# Changing an antibody Fv against a Klebsiella S1 motif protein

The target is an S1 motif domain-containing protein from Klebsiella.

Target sequence: MRQIEDFLNFCEVRISGTLDRLGEVFFYSDNVVKTIFIRNSHLGIVDILIEESVLDTVDPNLLVGDEITCVIDIRRDSNSYYPQIWLREIL

Starting Fv, numbered sequentially along each chain: VH: EVQLQQSGPELVKPGASVKISCKASGYNTTFSYMNWMKQSPEKSLEWIGEILFIDGSTTDNQKFKAKATLTVDKSSSTAYMQLKSLTSEDSAVYYCARDIFDYWGQGTSVTVSS VL: DIVLTQSPASLAVSLGQRATISCRASESVLTIYNDLLQWYQQKPGQPPKVLIYAGSNLLSGVPARFSGSGSGTDFSLNIHPVEEDDIAMYFCQQGKSTPRTFGGGTKLEIK

The predicted pose of the binder on its target:
Amino acid sequence: MRQIEDFLNFCEVRISGTLDRLGEVFFYSDNVVKTIFIRNSHLGIVDILIEESVLDTVDPNLLVGDEITCVIDIRRDSNSYYPQIWLREIL
Amino acid sequence: EVQLQQSGPELVKPGASVKISCKASGYNTTFSYMNWMKQSPEKSLEWIGEILFIDGSTTDNQKFKAKATLTVDKSSSTAYMQLKSLTSEDSAVYYCARDIFDYWGQGTSVTVSS
Amino acid sequence: DIVLTQSPASLAVSLGQRATISCRASESVLTIYNDLLQWYQQKPGQPPKVLIYAGSNLLSGVPARFSGSGSGTDFSLNIHPVEEDDIAMYFCQQGKSTPRTFGGGTKLEIK
Repeated sequence: MRQIEDFLNFCEVRISGTLDRLGEVFFYSDNVVKTIFIRNSHLGIVDILIEESVLDTVDPNLLVGDEITCVIDIRRDSNSYYPQIWLREIL
Repeated sequence: EVQLQQSGPELVKPGASVKISCKASGYNTTFSYMNWMKQSPEKSLEWIGEILFIDGSTTDNQKFKAKATLTVDKSSSTAYMQLKSLTSEDSAVYYCARDIFDYWGQGTSVTVSS
Repeated sequence: DIVLTQSPASLAVSLGQRATISCRASESVLTIYNDLLQWYQQKPGQPPKVLIYAGSNLLSGVPARFSGSGSGTDFSLNIHPVEEDDIAMYFCQQGKSTPRTFGGGTKLEIK
């Protein structure tokens, strides 16, 4: 049941782009989840999910339009058809 | 722990302006926004608008666009709402609440009296 | 604007019985993630407090006697068994669209 999730946690991926805008905020599994969108020159707009606990390390001076590099995890919730992109860290 | 601390009650004359503050603490506000609500006597809640801490951009309820101006001071994590040209219809309790309304300020009573 | 219509406007319930409050949205509040419909309790002199998110999910720390049901446009809040501490105003709220909107509220009293 959780074998796919464990396998995906081996993949640490970095993606760079400009911070395009902030997205929706919602509850998910009792946690507050935020979304951001980055613009990558090859992938276009990429939406990244952020658990609020990850935000403690985000540079408070970050602005829309700044170039950022995100370390991400690719995870699939048991109820989701598609893997979701979750922020681990902004470098 | 997340806290939203609003400025104190205001007693003002018709035609005046008031600026209410909401200081956020206990979390990183960079990817957050602040909502503002009006609660009229006898309890109805109306959303006034939201403002992003990251760049000060707003989404306003059209009903309040001429009445309320939202601003933010990113360095102090403080959001502001200015209400102008006050009338007795503006007498209410005003709340700030973050993002998905999981934390609210304590409320700021505004009383407009002749 | 998404209009949220709550009923009833007031409700008197004996201790231990069930209270049911409905919220109807003028259009669906469902997103790709979940229904963006929340239920709040507000006691006098206090700000609202979230009880239920995504229509039916009980927030941690909220008593199990509260429950939510529904999806899309029709939602219900249930309180069973009703306790004295439950005397309050109850609101639904949608976060799908701007302007964000609230239901008109339901006053719960013990009879």

Every structure and binding outcome here comes from prediction, not measurement.

## Heavy Ile100Val

Heavy Ile100, in CDR-H3, rests against target Val25, Phe26, Phe27 and Val32. The Ile100Val change is predicted to be neutral for binding. Valine reaches the same hydrophobic patch, so the extra carbon of isoleucine seems dispensable. The starting design remains the reference, the best design so far.

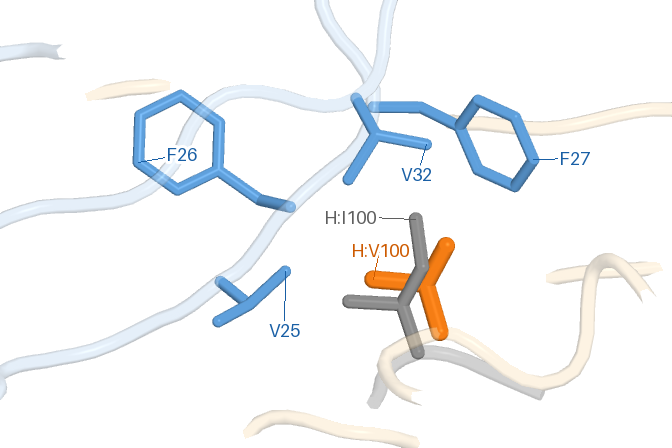
Heavy Ile100Val with target Val25, Phe26, Phe27 and Val32, the old side chain in gray, the new in orange and the target in blue. Only one of the repeated predictions is pictured each time, with dashes for its possible hydrogen bonds; the description keeps to bonds found in a majority of the models.

## Heavy Asp99Leu and light Asn34Lys

Heavy Asp99, in CDR-H3, forms a salt bridge with target Lys34 and touches target Val25. Light Asn34, in CDR-L1, hydrogen-bonds to the backbone of target Phe27. For this binder, Asp99Leu with Asn34Lys is predicted to hinder binding severely.

The complex can no longer be modelled with confidence. Losing either polar interaction could be responsible, and neither change is kept.

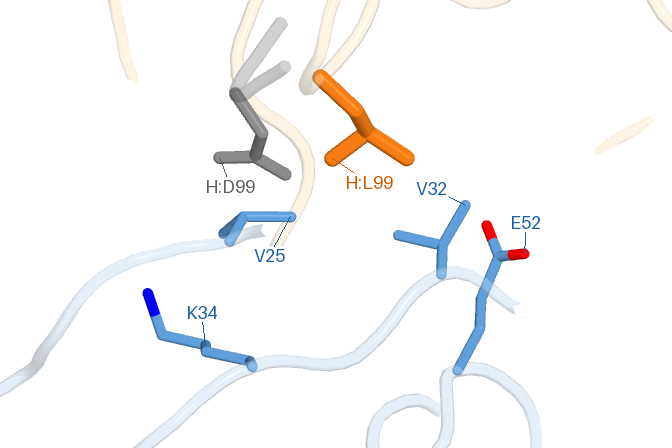
Heavy Asp99Leu with target Val25, Val32, Lys34 and Glu52.

## Heavy Leu52Glu and light Ile32Tyr

Heavy Leu52, in CDR-H2, lies against target Leu22, while light Ile32, in CDR-L1, has no consistent partner. With Leu52Glu and Ile32Tyr, predicted binding improves over the reference.

The glutamate still meets target Leu22, and the tyrosine grazes target Ser80 and Tyr82. These small differences do not clearly explain the gain or assign it to either change. Both enter the reference.

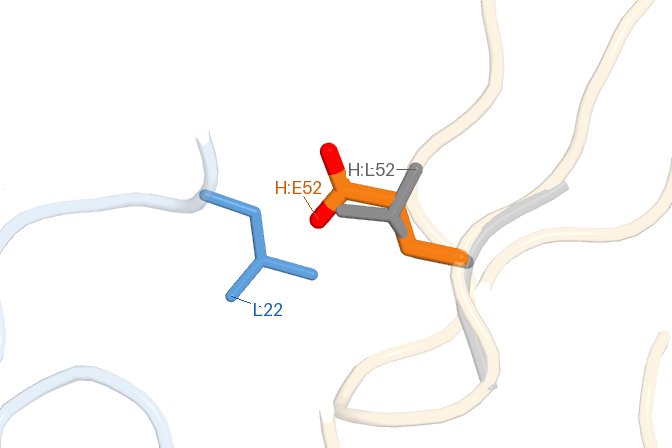
Heavy Leu52Glu beside target Leu22.

## Heavy Thr29Val and heavy Ile100Val

Heavy Thr29, in CDR-H1, makes no lasting contact, while heavy Ile100 sits on the hydrophobic patch around target Phe27. The Thr29Val and Ile100Val changes are together computed to be neutral for binding. Heavy Val29 stays unengaged and heavy Val100 covers the same patch, which probably explains the tie. The reference stands.

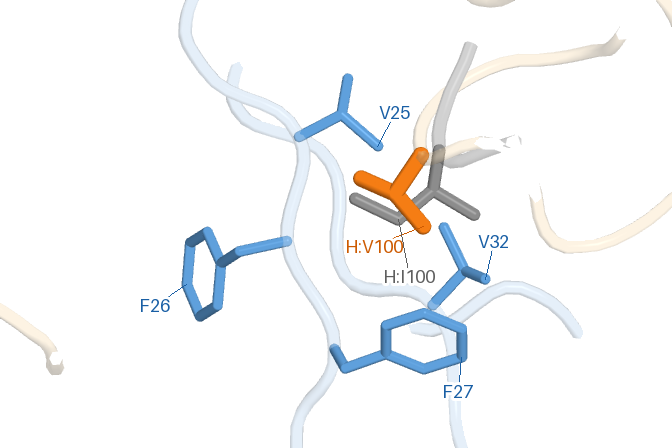
Heavy Ile100Val with target Val25, Phe26, Phe27 and Val32.

## Heavy Tyr33Lys

Heavy Tyr33, in CDR-H1, leans on target Val25. For this binder, Tyr33Lys is predicted to be binding-neutral. The lysine only brushes target Gly23, suggesting that the ring's packing contributes little here. The reference keeps tyrosine.

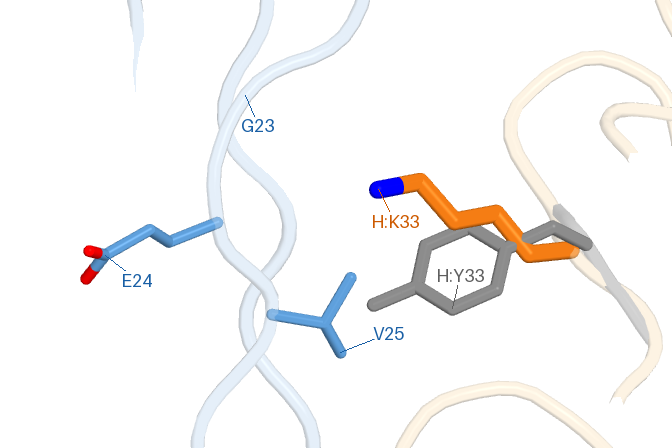
Heavy Tyr33Lys near target Gly23, Glu24 and Val25.

## Heavy Phe31Met and light Asn34Leu

Heavy Phe31, in CDR-H1, nestles among target Leu22, Ile36, Ile50, Leu55, Val58, Leu62 and Ile90. Light Asn34 bonds to the backbone of target Phe27. With Phe31Met and Asn34Leu, modelled binding deteriorates relative to the reference.

Methionine no longer reaches target Ile50, Leu62 or Ile90. Leucine, whose side chain cannot hydrogen-bond, merely skims target Phe27, and neighbouring light Tyr33 loses target Phe26 and Leu49. A less well filled pocket and a loosened CDR-L1 are both plausible causes. The pair is dropped.

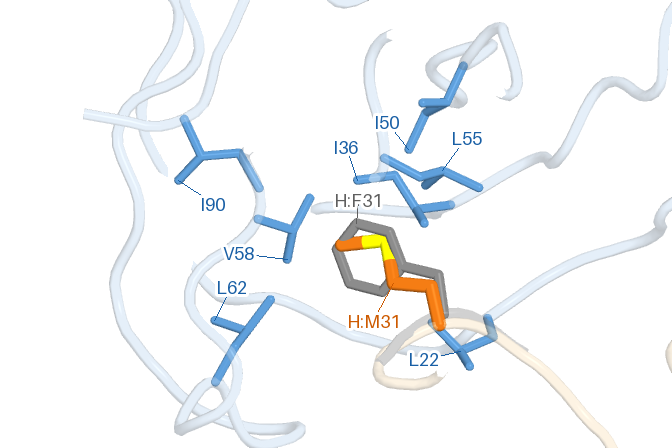
Heavy Phe31Met among target Leu22, Ile36, Ile50, Leu55, Val58, Leu62 and Ile90.

## Heavy Ser32Leu and heavy Ile54Asn

Heavy Ser32, in CDR-H1, hydrogen-bonds to target Lys34. Heavy Ile54, in CDR-H2, presses against target Leu22, Leu62, Leu63 and Val64. Together, the Ser32Leu and Ile54Asn changes are predicted to hurt binding.

Leucine trades the hydrogen bond for glancing contacts. Asparagine bonds to the backbone of target Leu62 and Val64, but its packing shrinks to target Leu63. The new bonds may not repay what is lost at the two sites. Neither change is kept.

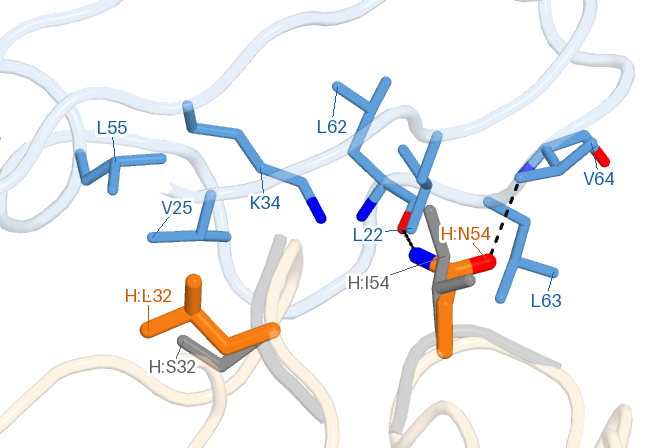
Heavy Ile54Asn and Ser32Leu with target Leu22, Val25, Lys34, Leu55, Leu62, Leu63 and Val64.

## Light Tyr32Asp

Light Tyr32 makes faint contact with target Ser80 and Tyr82. For this binder, Tyr32Asp is expected to be binding-neutral. Aspartate finds no stable partner, and light Tyr33 slips off target Leu49. Light position 32 appears too peripheral to matter much, and the reference is unchanged.

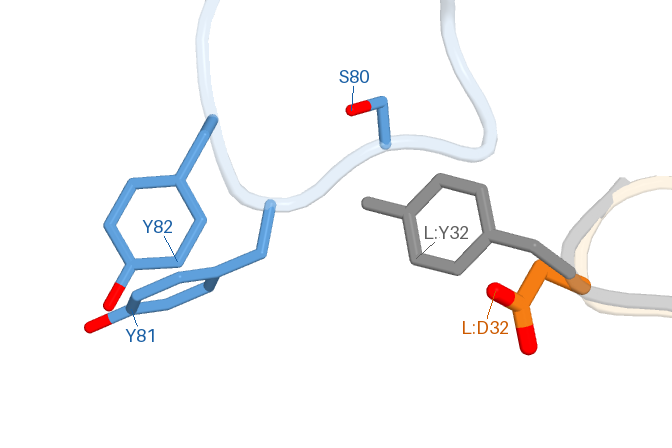
Light Tyr32Asp near target Ser80, Tyr81 and Tyr82.

## Light Tyr33Phe and light Tyr53Asn

Light Tyr33, in CDR-L1, contacts target Phe26 and Leu49. Light Tyr53, in the framework, lies against target Phe27 and Asp30, hydrogen-bonding to the latter's side chain and backbone. With Tyr33Phe and Tyr53Asn, predicted binding falls below that of the reference.

The phenylalanine has no persistent contact despite keeping the ring, and the asparagine retains only target Phe27. CDR-H3 also loses some packing with target Val25 and Phe26. Either change could underlie this loosening, and both are discarded.

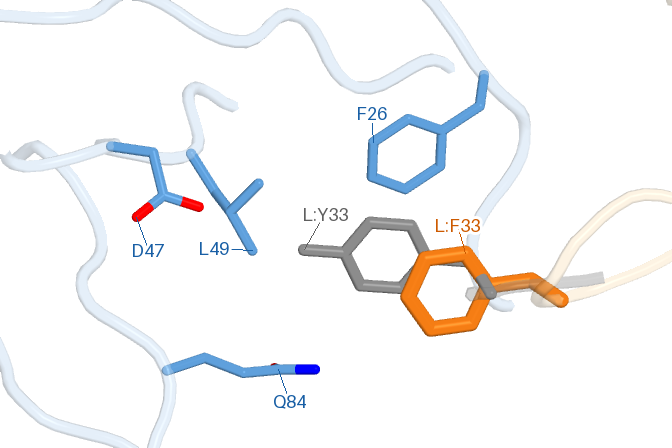
Light Tyr33Phe with target Phe26, Asp47, Leu49 and Gln84.

## Heavy Arg98Asn

Heavy Arg98, in CDR-H3, forms a salt bridge with target Glu52. The Arg98Asn change is computed to hurt binding. The short, neutral asparagine does not engage the target. Heavy Asp102 lies near target Glu52, so arginine may offset a repulsion as well as supply a bridge. The reference keeps it.

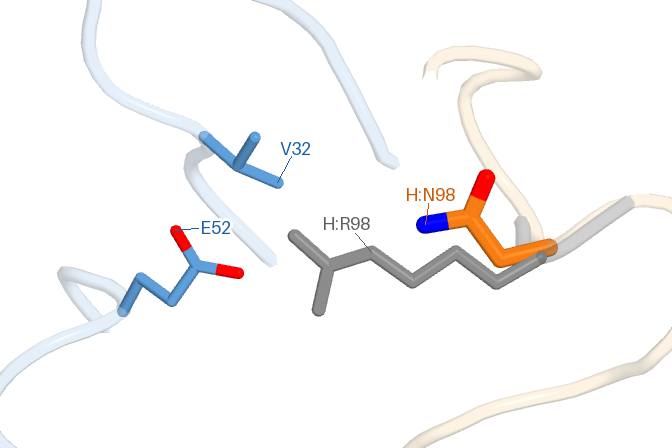
Heavy Arg98Asn with target Val32 and Glu52.

## Light Leu36Arg

Light Leu36, in CDR-L1, only just reaches target Phe26. For this binder, Leu36Arg is predicted to help binding.

Arginine settles against target Phe26 and forms a salt bridge with target Glu24. It probably suits this spot because its long stem can lie on the ring while its positive tip reaches the acid. This variant becomes the reference.

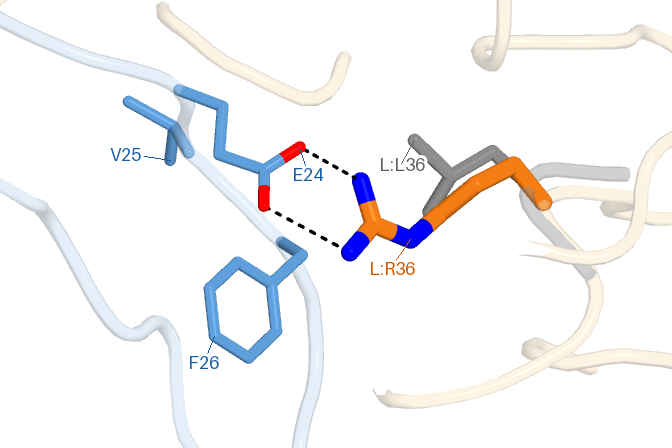
Light Leu36Arg with target Glu24, Val25 and Phe26.

## Light Tyr53Asn

Light Tyr53 now hydrogen-bonds to the backbone of target Ser29, besides its contacts with target Phe27 and Asp30. With Tyr53Asn alone, predicted binding holds steady against the reference.

Asparagine keeps target Phe27 and Ser29 but gives up Asp30. New contacts elsewhere, including a bond from light Asn57 to the target Ser29 backbone, may compensate. This hints that light Tyr33Phe contributes to the earlier paired loss, although the reference differs between the comparisons. Tyrosine stays.

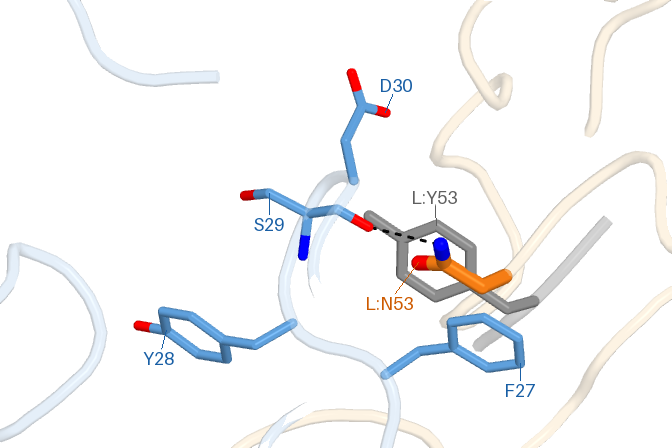
Light Tyr53Asn with target Phe27, Tyr28, Ser29 and Asp30.

## Heavy Ile100Val

Heavy Ile100 still touches target Val25, Phe26, Phe27 and Val32. The Ile100Val change is predicted to help binding, and it joins the reference.

Valine keeps those partners, while light Tyr33 gains packing with target Tyr28 and light Val50 with target Phe27. Since both earlier variants containing this change are neutral, the benefit seems to depend on context. Perhaps the smaller side chain lets the light chain settle closer once light Arg36 is present.

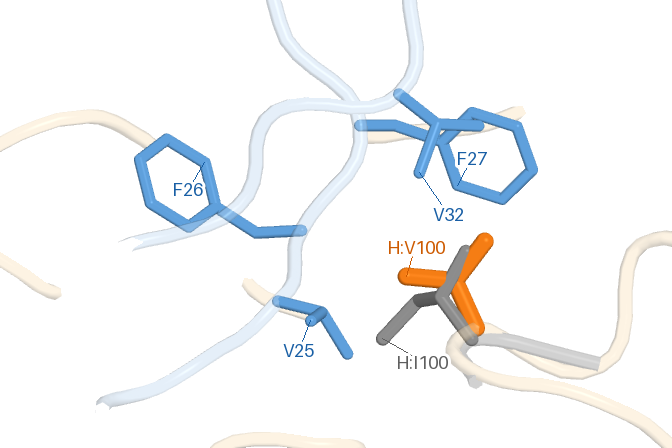
Heavy Ile100Val with target Val25, Phe26, Phe27 and Val32.

## Light Tyr32Ile

In this reference, light Tyr32 hydrogen-bonds to target Ser80. For this binder, Tyr32Ile, a return to the starting residue, is modelled as binding-neutral. Isoleucine makes no regular contact, so the bond appears to be worth little. The earlier paired gain may therefore owe more to heavy Leu52Glu, though that change is untested alone. The reference stands.

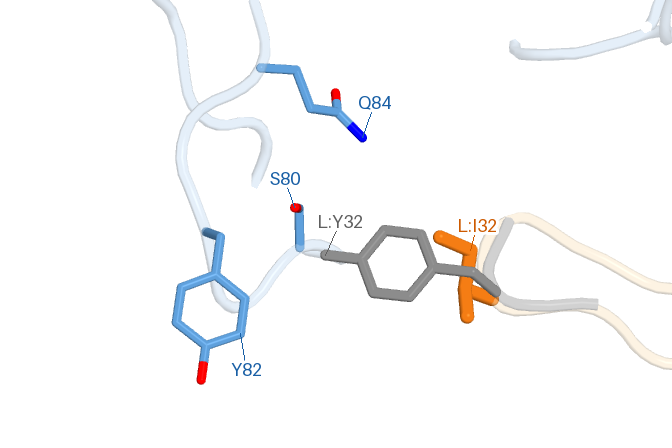
Light Tyr32Ile near target Ser80, Tyr82 and Gln84.

## Heavy Asn28Ile

Heavy Asn28, in CDR-H1, hydrogen-bonds to the backbone of target Leu55 and Val58. With Asn28Ile, computed binding deteriorates against the reference.

Isoleucine cannot make these bonds and rests on target Asp56 instead. Heavy Phe31 loses target Ile36 and Ile50 while picking up target Lys34. The asparagine likely holds the loop so that the ring stays seated in its pocket, and it is retained.

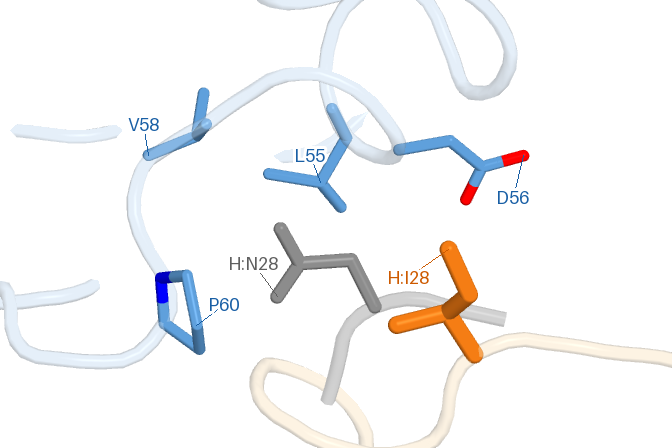
Heavy Asn28Ile with target Leu55, Asp56, Val58 and Pro60.

## Light Tyr32Val

Light Tyr32 again starts out bonded to target Ser80. The Tyr32Val change is predicted to be neutral for binding. Like aspartate and isoleucine, valine finds no lasting partner, consistent with a tolerant position at the edge of the interface. The reference keeps tyrosine.

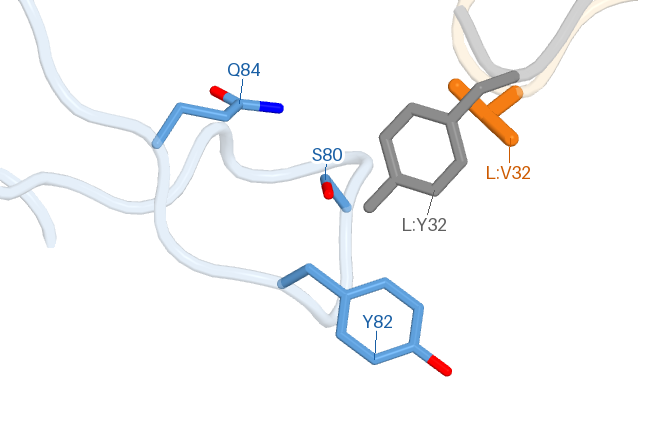
Light Tyr32Val near target Ser80, Tyr82 and Gln84.

## The resulting design

The best design carries heavy Leu52Glu and Ile100Val with light Ile32Tyr and Leu36Arg. Its predicted binding is far better than that of the start, and its interface is modelled with confidence.

Final sequence: VH: EVQLQQSGPELVKPGASVKISCKASGYNTTFSYMNWMKQSPEKSLEWIGEIEFIDGSTTDNQKFKAKATLTVDKSSSTAYMQLKSLTSEDSAVYYCARDVFDYWGQGTSVTVSS VL: DIVLTQSPASLAVSLGQRATISCRASESVLTYYNDRLQWYQQKPGQPPKVLIYAGSNLLSGVPARFSGSGSGTDFSLNIHPVEEDDIAMYFCQQGKSTPRTFGGGTKLEIK

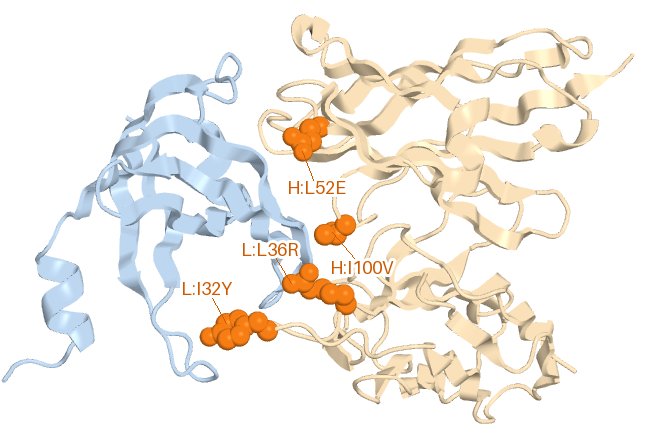
The whole final complex, with the target pale blue, the binder pale orange and side chains that differ from the start as orange spheres.

## What this target wants from a binder

The predictions favor hydrophobic packing supported by well-placed polar groups. The clearest evidence is for arginine at heavy 98 facing target Glu52, arginine at light 36 facing target Glu24 and Phe26, and asparagine at heavy 28 bonding to the target backbone. Heavy 100 suits a branched hydrophobic residue, with valine preferred only in the design containing light Arg36.

Paired changes give less certain support for an aromatic ring at heavy 31, an aliphatic side chain at heavy 54, heavy Asp99 and Ser32 beside target Lys34, and light Tyr33 and Asn34 along target Phe26 and Phe27. Light 32, light 53 and heavy 33 tolerate the single changes tried.

The predictions disfavor removing salt bridges, replacing backbone-bonding asparagines with hydrophobic residues and, more tentatively, thinning the packing around target Leu22 and Leu62.